Student: What surface of the target does this nanobody cover?

The target, a bacterial HigA-family addiction module antidote protein: MSRPAVHPGKILAGELLQLGVSPTELSRLINVPPNRITQIIHGRRNITGDTALRLGHWFRNSAQFWLNLQSAYDISLAEEKAGDEIEKLPVRGDPANTSESPHQRRKMGGGR

The starting nanobody: EVQLVESGGGVVQPGRSLRLSCAASGFPLSDYAMHWVRQAPGKGLEWIGNILLGTYREYNPSLKSLVTISRDDSTNTLYLQMNSLRAEDTAIYYCARDEFFSFDIDDLDYWGKGTLVTVSS

Modelled complex:
């Protein structure tokens, strides 16, 4: 069973609460419309590169942190919805994509 | 270059508390999810919990009343506070880094060497 997805907005909301900074105040500080931050916090808007750069600057961490959080969320949702179906699809270079392959499984993320 | 070094382990009496440290170098803690994991003698790995940034924490439900994870960004150090220790808490305790937020023990990319905690009367 895959881990439940955590939207980056939940992380952002918790940090703002701890800092005593409202979503509207953050929006002003990083020069974005207030709607963008509130939608992210409520899980209705994804973090994009522009927002990740602005959050990374404000929080003094990397834009990649925010994008990696977003990517993990997107993958987790997709896996929950269609993961079993996707695992049954053929793999490039597999000589057999017939009944002989249905029980082969690979771990997600694989080793390095 | 990337290193995680746990410390604070040792022999402790049942019922006591203990705080473990994990000194991180080569990367800032604020860029990753950080995890604590333990392994009791003859057992598999048991996830304890994680921390993201300063406020998001998630704990193994069986342990959450006994442990608290925190960090200090000024020293780039992760902490595990353990309370009301029992013999079954005897284990090697590891800190580990999670770059891609997989939250899967098999996918954590850097691990410390571990610090042994022995709970014994």
């Amino acid at each position: 069973m895959s881990r439940p997805a955590v939207h980056p907005g939940k992380i952002l909301a918790g940090e703002l609460l701890q800092l005593g900074v409202s979503p509207t105040e953050l929006s002003r500080l990083i020069n974005v419309p207030p709607n963008r931050i509130t939608q992210i916090i409520h899980g209705r808007r994804n973090i994009t590169g522009d927002t990740a750069l602005r959050l990374g600057h404000w929080f003094r961490n990397s834009a990649q942190f925010w994008l990696n959080l977003q990517s993990a969320y997107d993958i987790s949702l997709a896996e929950e919805k269609a993961g079993d179906e996707i695992e049954k699809l053929p793999v490039r270079g597999d000589p057999a994509n017939t009944s002989e392959s249905p029980h082969q499984r690979r771990k997600m993320g694989g080793g390095r | 270059e990337v290193q995680l070094v746990e410390s604070g382990g040792g022999v402790v009496q049942p019922g006591r508390s203990l705080r473990l440290s994990c000194a991180a170098s080569g990367f800032p803690l604020s860029d990753y999810a950080m995890h604590w994991v333990r392994q009791a003698p003859g057992k598999g790995l048991e996830w304890i919990g994680n921390i993201l940034l300063g406020t998001y924490r998630e704990y193994n439900p069986s342990l959450k009343s006994l442990v608290t994870i925190s960090r200090d960004d000024s020293t780039n150090t992760l902490y595990l506070q353990m309370n009301s220790l029992r013999a079954e808490d005897t284990a090697i305790y590891y800190c580990a880094r999670d770059e891609f937020f997989s939250f899967d023990i098999d996918d954590l990319d850097y691990w410390g060497k571990g610090t042994l905690v022995t709970v014994s009367s």

Tutor: It covers a largely helical patch, where the target's hydrophobic Ile11, Phe65, Trp66 and Leu69 lie among polar residues such as Arg3, Glu15, Gln18 and Asn61. Numbering runs sequentially along each chain, with no antibody scheme. The structures and the verdicts on binding are all computed, not measured.

Student: What happens with G54T and F103N together in the binder?

Tutor: The pair is expected to help, and it becomes the current lead. In CDR2, Thr54 keeps glycine's backbone hydrogen bond to target Glu15 and adds hydrogen bonds to Glu15 and Gln18. In CDR3, Asn103 rests against target Arg3, as phenylalanine does. The new bonds are a plausible cause, but neither mutation is tested alone.

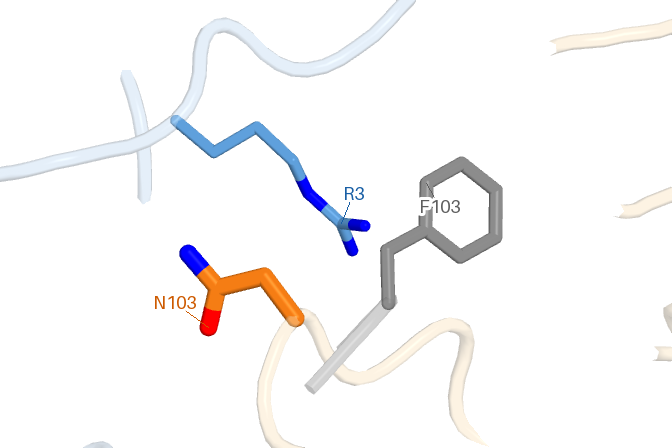
F103N beside target Arg3, with the old side chain gray, the new one orange and the target blue. Throughout, dashed lines are the polar contacts of just the one model drawn; the text goes by what most predictions agree on, which may be fewer bonds.

Student: And S30N, in CDR1?

Tutor: No real change is expected, so Ser30 stays. Either residue makes a backbone hydrogen bond to target Asn61, which probably depends little on the side chain. Binder Glu58 also gains packing against target Arg3, without evident benefit.

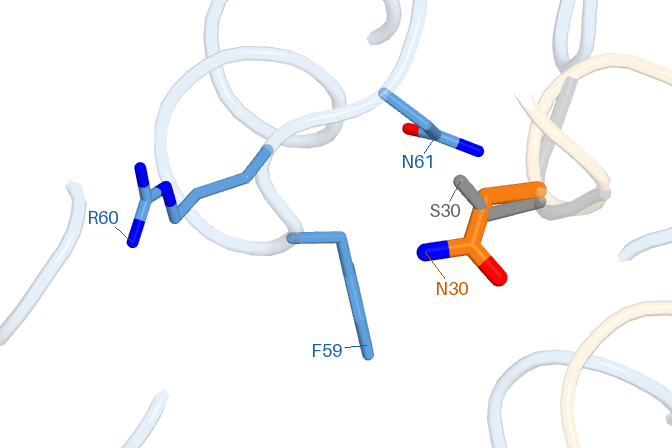
S30N near target Phe59, Arg60 and Asn61.

Student: What about Y56I?

Tutor: That is expected to hurt badly. Binder Tyr56 lies across target Val6, Lys10 and Ile11, whereas isoleucine reaches Ile11 and Gly14. Nearby, binder Thr54 loses its backbone bond to Glu15 and its bond to Gln18, and Thr55 leaves Gly14. A shorter, branched side chain apparently cannot replace the broad ring without unsettling the loop.

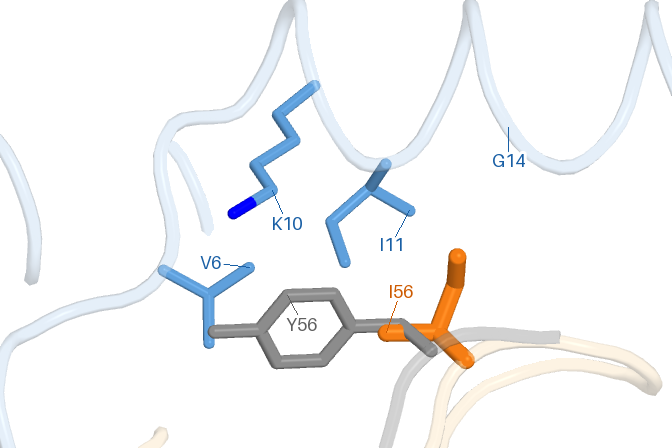
Y56I with target Val6, Lys10, Ile11 and Gly14.

Student: How does L52H with N103D fare?

Tutor: It comes out about level, and neither mutation is kept. Binder Leu52 touches target Ile11 and Leu69, while histidine retains only Ile11. Asp103 hardly reaches target Arg3, which asparagine packs against, so the opposite charges yield no salt bridge.

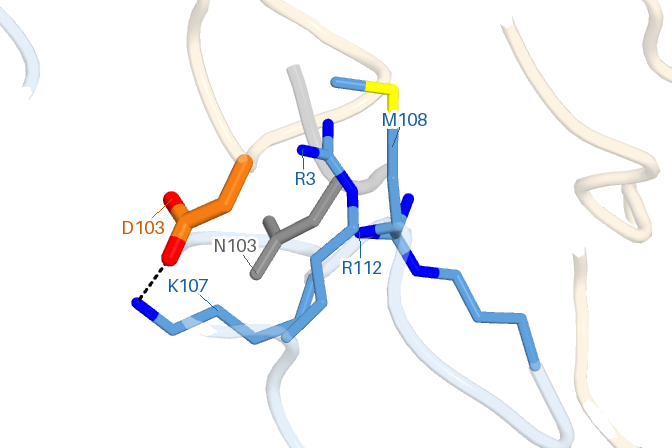
N103D with target Arg3, Lys107, Met108 and Arg112.

Student: What does A33G do?

Tutor: It is expected to help, and it joins the current lead. Neither alanine nor glycine at this CDR1 position has a stable contact with the target, so the contacts don't explain the gain. Removing the methyl group might let the neighbouring loops settle differently, but that is a guess.

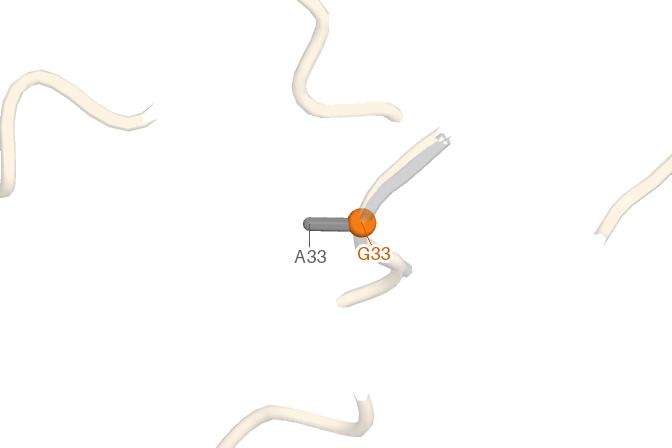
A33G, with no target residue close enough to draw.

Student: Suppose the binder takes L53K and N103Y.

Tutor: Together they are expected to hurt. Leu53, in CDR2, sits against target Ile11, Glu15, Phe65 and Trp66, and lysine exchanges Ile11 for Phe59. Tyr103 touches target Ala5 but gives up asparagine's hydrogen bonds to Arg3 and Pro4. The cost could come from placing a charge among aromatic rings, from the lost bonds, or from both.

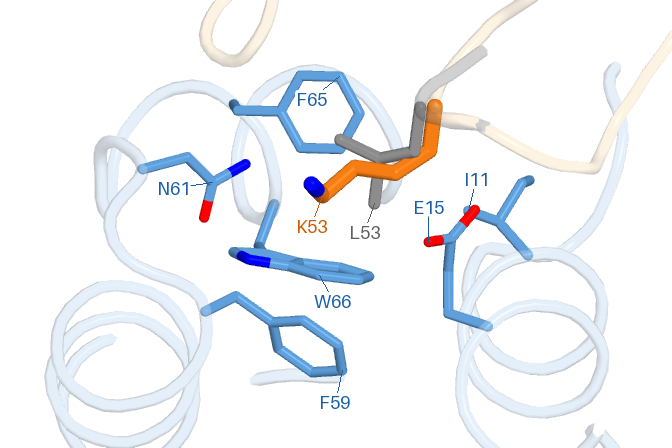
L53K among target Ile11, Glu15, Phe59, Phe65 and Trp66.

Student: And L52I on its own?

Tutor: This mutation is expected to help, and it is carried forward. In the lead it is made from, binder Leu52 touches only target Ile11, while isoleucine reaches Phe65 and Leu69 too. The two side chains are the same size, so branching nearer the backbone probably fits this hydrophobic patch better.

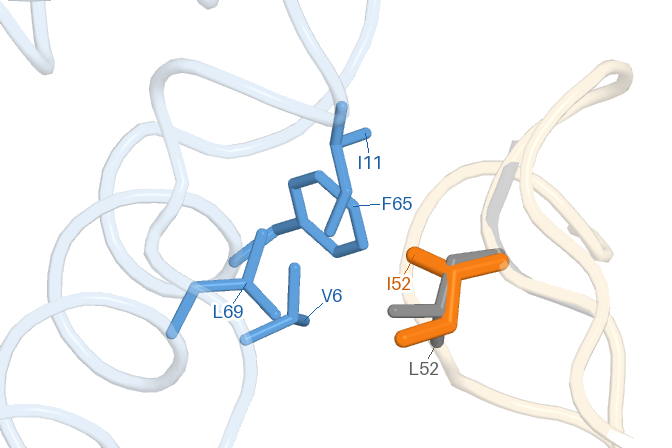
L52I beside target Val6, Ile11, Phe65 and Leu69.

Student: What about L53M next door?

Tutor: The prediction is essentially unchanged, and Leu53 remains. Methionine preserves leucine's contacts and adds target Phe59, while binder Phe100 loses touch with target Asn68. The site seems to accept another flexible hydrophobic side chain without rewarding its longer reach.

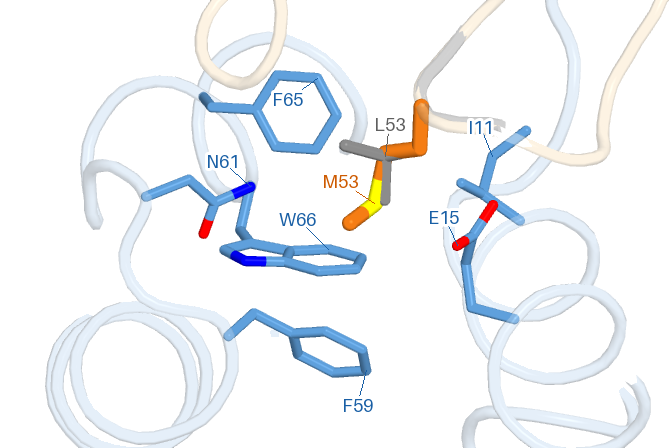
L53M among target Ile11, Glu15, Phe59, Phe65 and Trp66.

Student: How does Y56R compare with the current lead?

Tutor: Arginine there is expected to hurt. It still meets target Val6 and Ile11, but tyrosine's packing against Lys10 gives way to two positive charges close together. Binder Leu53 also slips off Ile11. Repulsion may contribute, though uncharged isoleucine does worse still, so losing the ring is the likelier common problem.

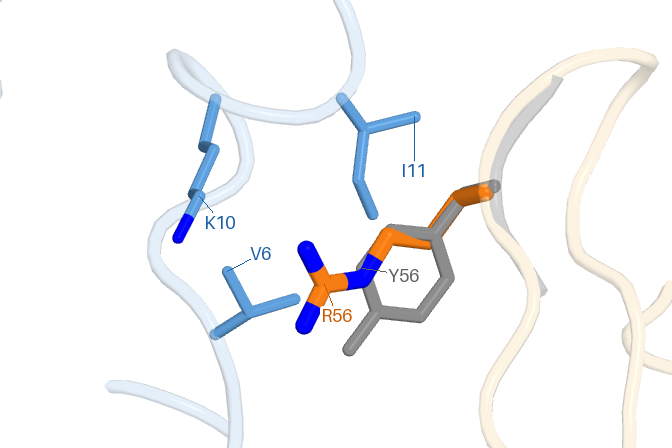
Y56R beside target Val6, Lys10 and Ile11.

Student: And a variant with D31V and L53H?

Tutor: That one is expected to hurt a great deal. In CDR1, Val31 leans on target Asn61 in place of aspartate's hydrogen bond to the Ser62 backbone, and binder Ser30 loses its bond to Asn61. His53 forms hydrogen bonds with target Glu15 and Asn61 but abandons Ile11 and Trp66. The new polar contacts seemingly cannot repay these losses, though the blame can't be divided between the mutations.

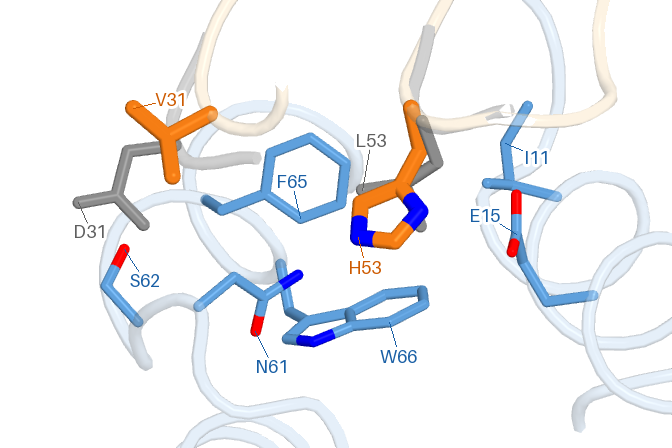
L53H and D31V with target Ile11, Glu15, Asn61, Ser62, Phe65 and Trp66.

Student: What if S30N is paired with L108F?

Tutor: The pair looks neutral and is left out. Asn30 again keeps the backbone bond to target Asn61, and binder Asp31 gains a hydrogen bond to Ser62. Position 108, in CDR3, makes no lasting contact with the target as either leucine or phenylalanine.

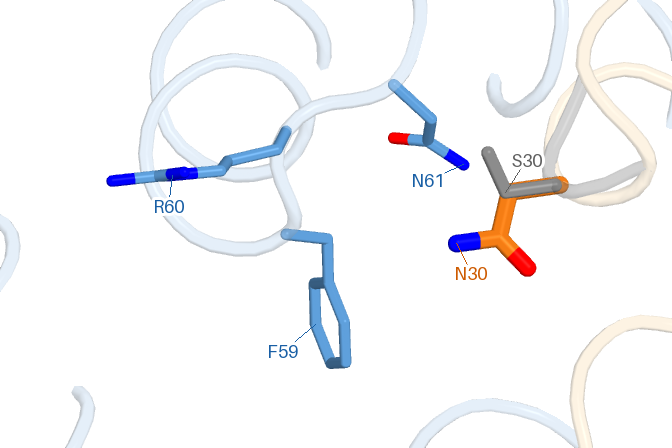
S30N beside target Phe59, Arg60 and Asn61.

Student: What comes of N103R?

Tutor: It is expected neither to help nor to hurt, so Asn103 stays. Arginine keeps the hydrogen bond to the backbone of target Arg3 and adds packing along Arg3, Pro4 and Ala5. Extra contact with this loop near the target's N-terminus seems to be worth little.

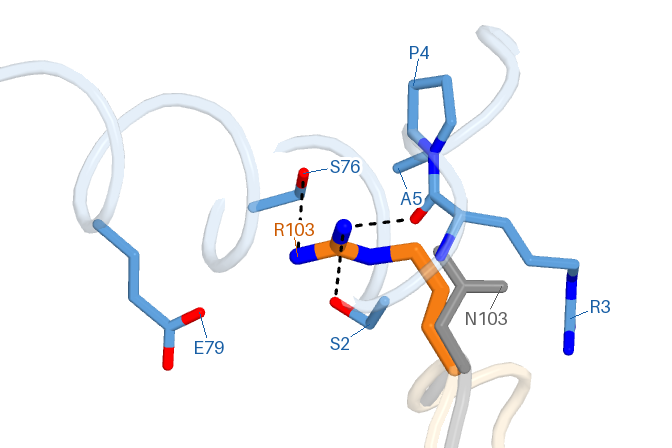
N103R with target Arg3, Pro4 and Ala5 among the residues drawn.

Student: And S30T?

Tutor: About even, with no change to the current lead. Threonine makes the same backbone bond to target Asn61 as serine and asparagine do, which suggests these small polar side chains are interchangeable here.

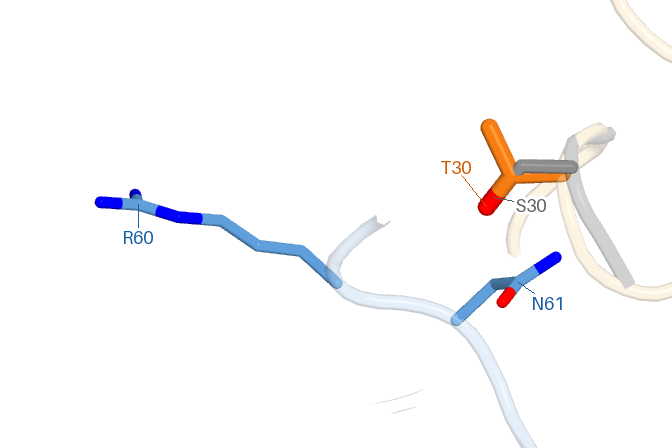
S30T near target Arg60 and Asn61.

Student: How about Y32F, also in CDR1?

Tutor: No appreciable effect is predicted, and Tyr32 is retained. Either ring only grazes target Phe65, so the hydroxyl appears to do little at the interface.

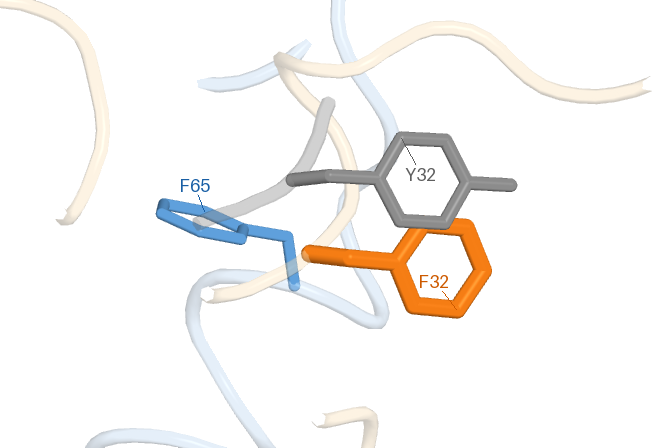
Y32F beside target Phe65.

Student: What does T55F do in CDR2?

Tutor: It is expected to hurt. Binder Thr55 nestles against target Gly14, Glu15 and Gln18, bonding to Glu15 through both backbone and side chain. Phenylalanine still touches Glu15 and Gln18 but loses those bonds and the Gly14 contact, and binder Thr54 loses its bond to Gln18. A bulky ring with no hydroxyl probably suits this polar spot poorly.

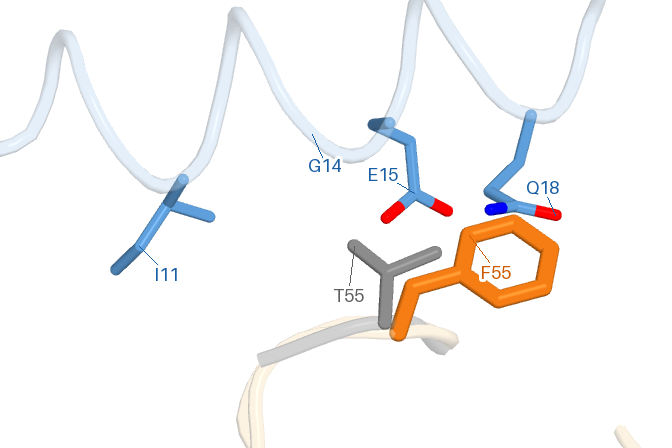
T55F with target Ile11, Gly14, Glu15 and Gln18.

Student: And Y56R combined with F101W?

Tutor: This variant is expected to hurt severely. Arg56 again sits near the like charge of target Lys10. In CDR3, Trp101 keeps target Asn68 and Leu69 but trades Phe65 for Ala72. Elsewhere in the binder, Ile52 loses Phe65, Phe100 loses Asn68, and Thr54 loses its bond to Gln18. Since Y56R alone costs less, the larger ring probably adds harm, at least alongside arginine.

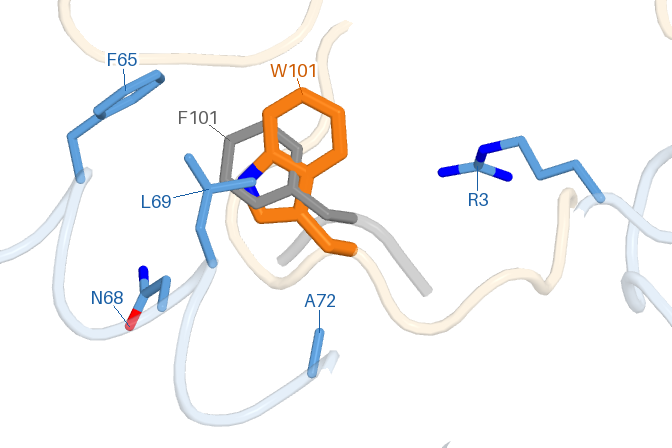
F101W with target Arg3, Phe65, Asn68, Leu69 and Ala72.

Student: Which design comes out best overall?

Tutor: The one carrying A33G, L52I, G54T and F103N. Its predicted binding is far better than the starting nanobody's, and its interface is modelled with confidence.

Its sequence: EVQLVESGGGVVQPGRSLRLSCAASGFPLSDYGMHWVRQAPGKGLEWIGNIILTTYREYNPSLKSLVTISRDDSTNTLYLQMNSLRAEDTAIYYCARDEFFSNDIDDLDYWGKGTLVTVSS

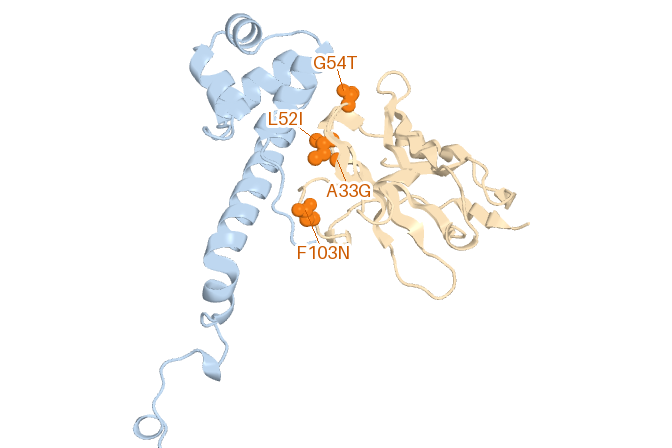
The final complex, with the target pale blue, the binder pale orange and the side chains that differ from the start as orange spheres.

Student: So what does this target want from a binder?

Tutor: The predictions favor a CDR2 that serves both the hydrophobic patch and its polar edge. That means isoleucine at 52 against target Ile11, Phe65 and Leu69, and leucine or methionine at 53 reaching Trp66. Threonines at 54 and 55 supply hydrogen bonds around target Glu15 and Gln18, and tyrosine at 56 spans Val6, Lys10 and Ile11.

Outside that loop, they favor glycine at 33, and the best design keeps Asp31 bonded to target Ser62 and Phe101 against target Phe65, Asn68 and Leu69. Binder positions 30, 32, 103 and 108 look more tolerant. The predictions argue against replacing Tyr56 with isoleucine or arginine, or putting a bulky ring at 55. With less certainty, because those mutations come in pairs, they also discourage lysine or histidine at 53, valine at 31, tyrosine at 103 and tryptophan at 101.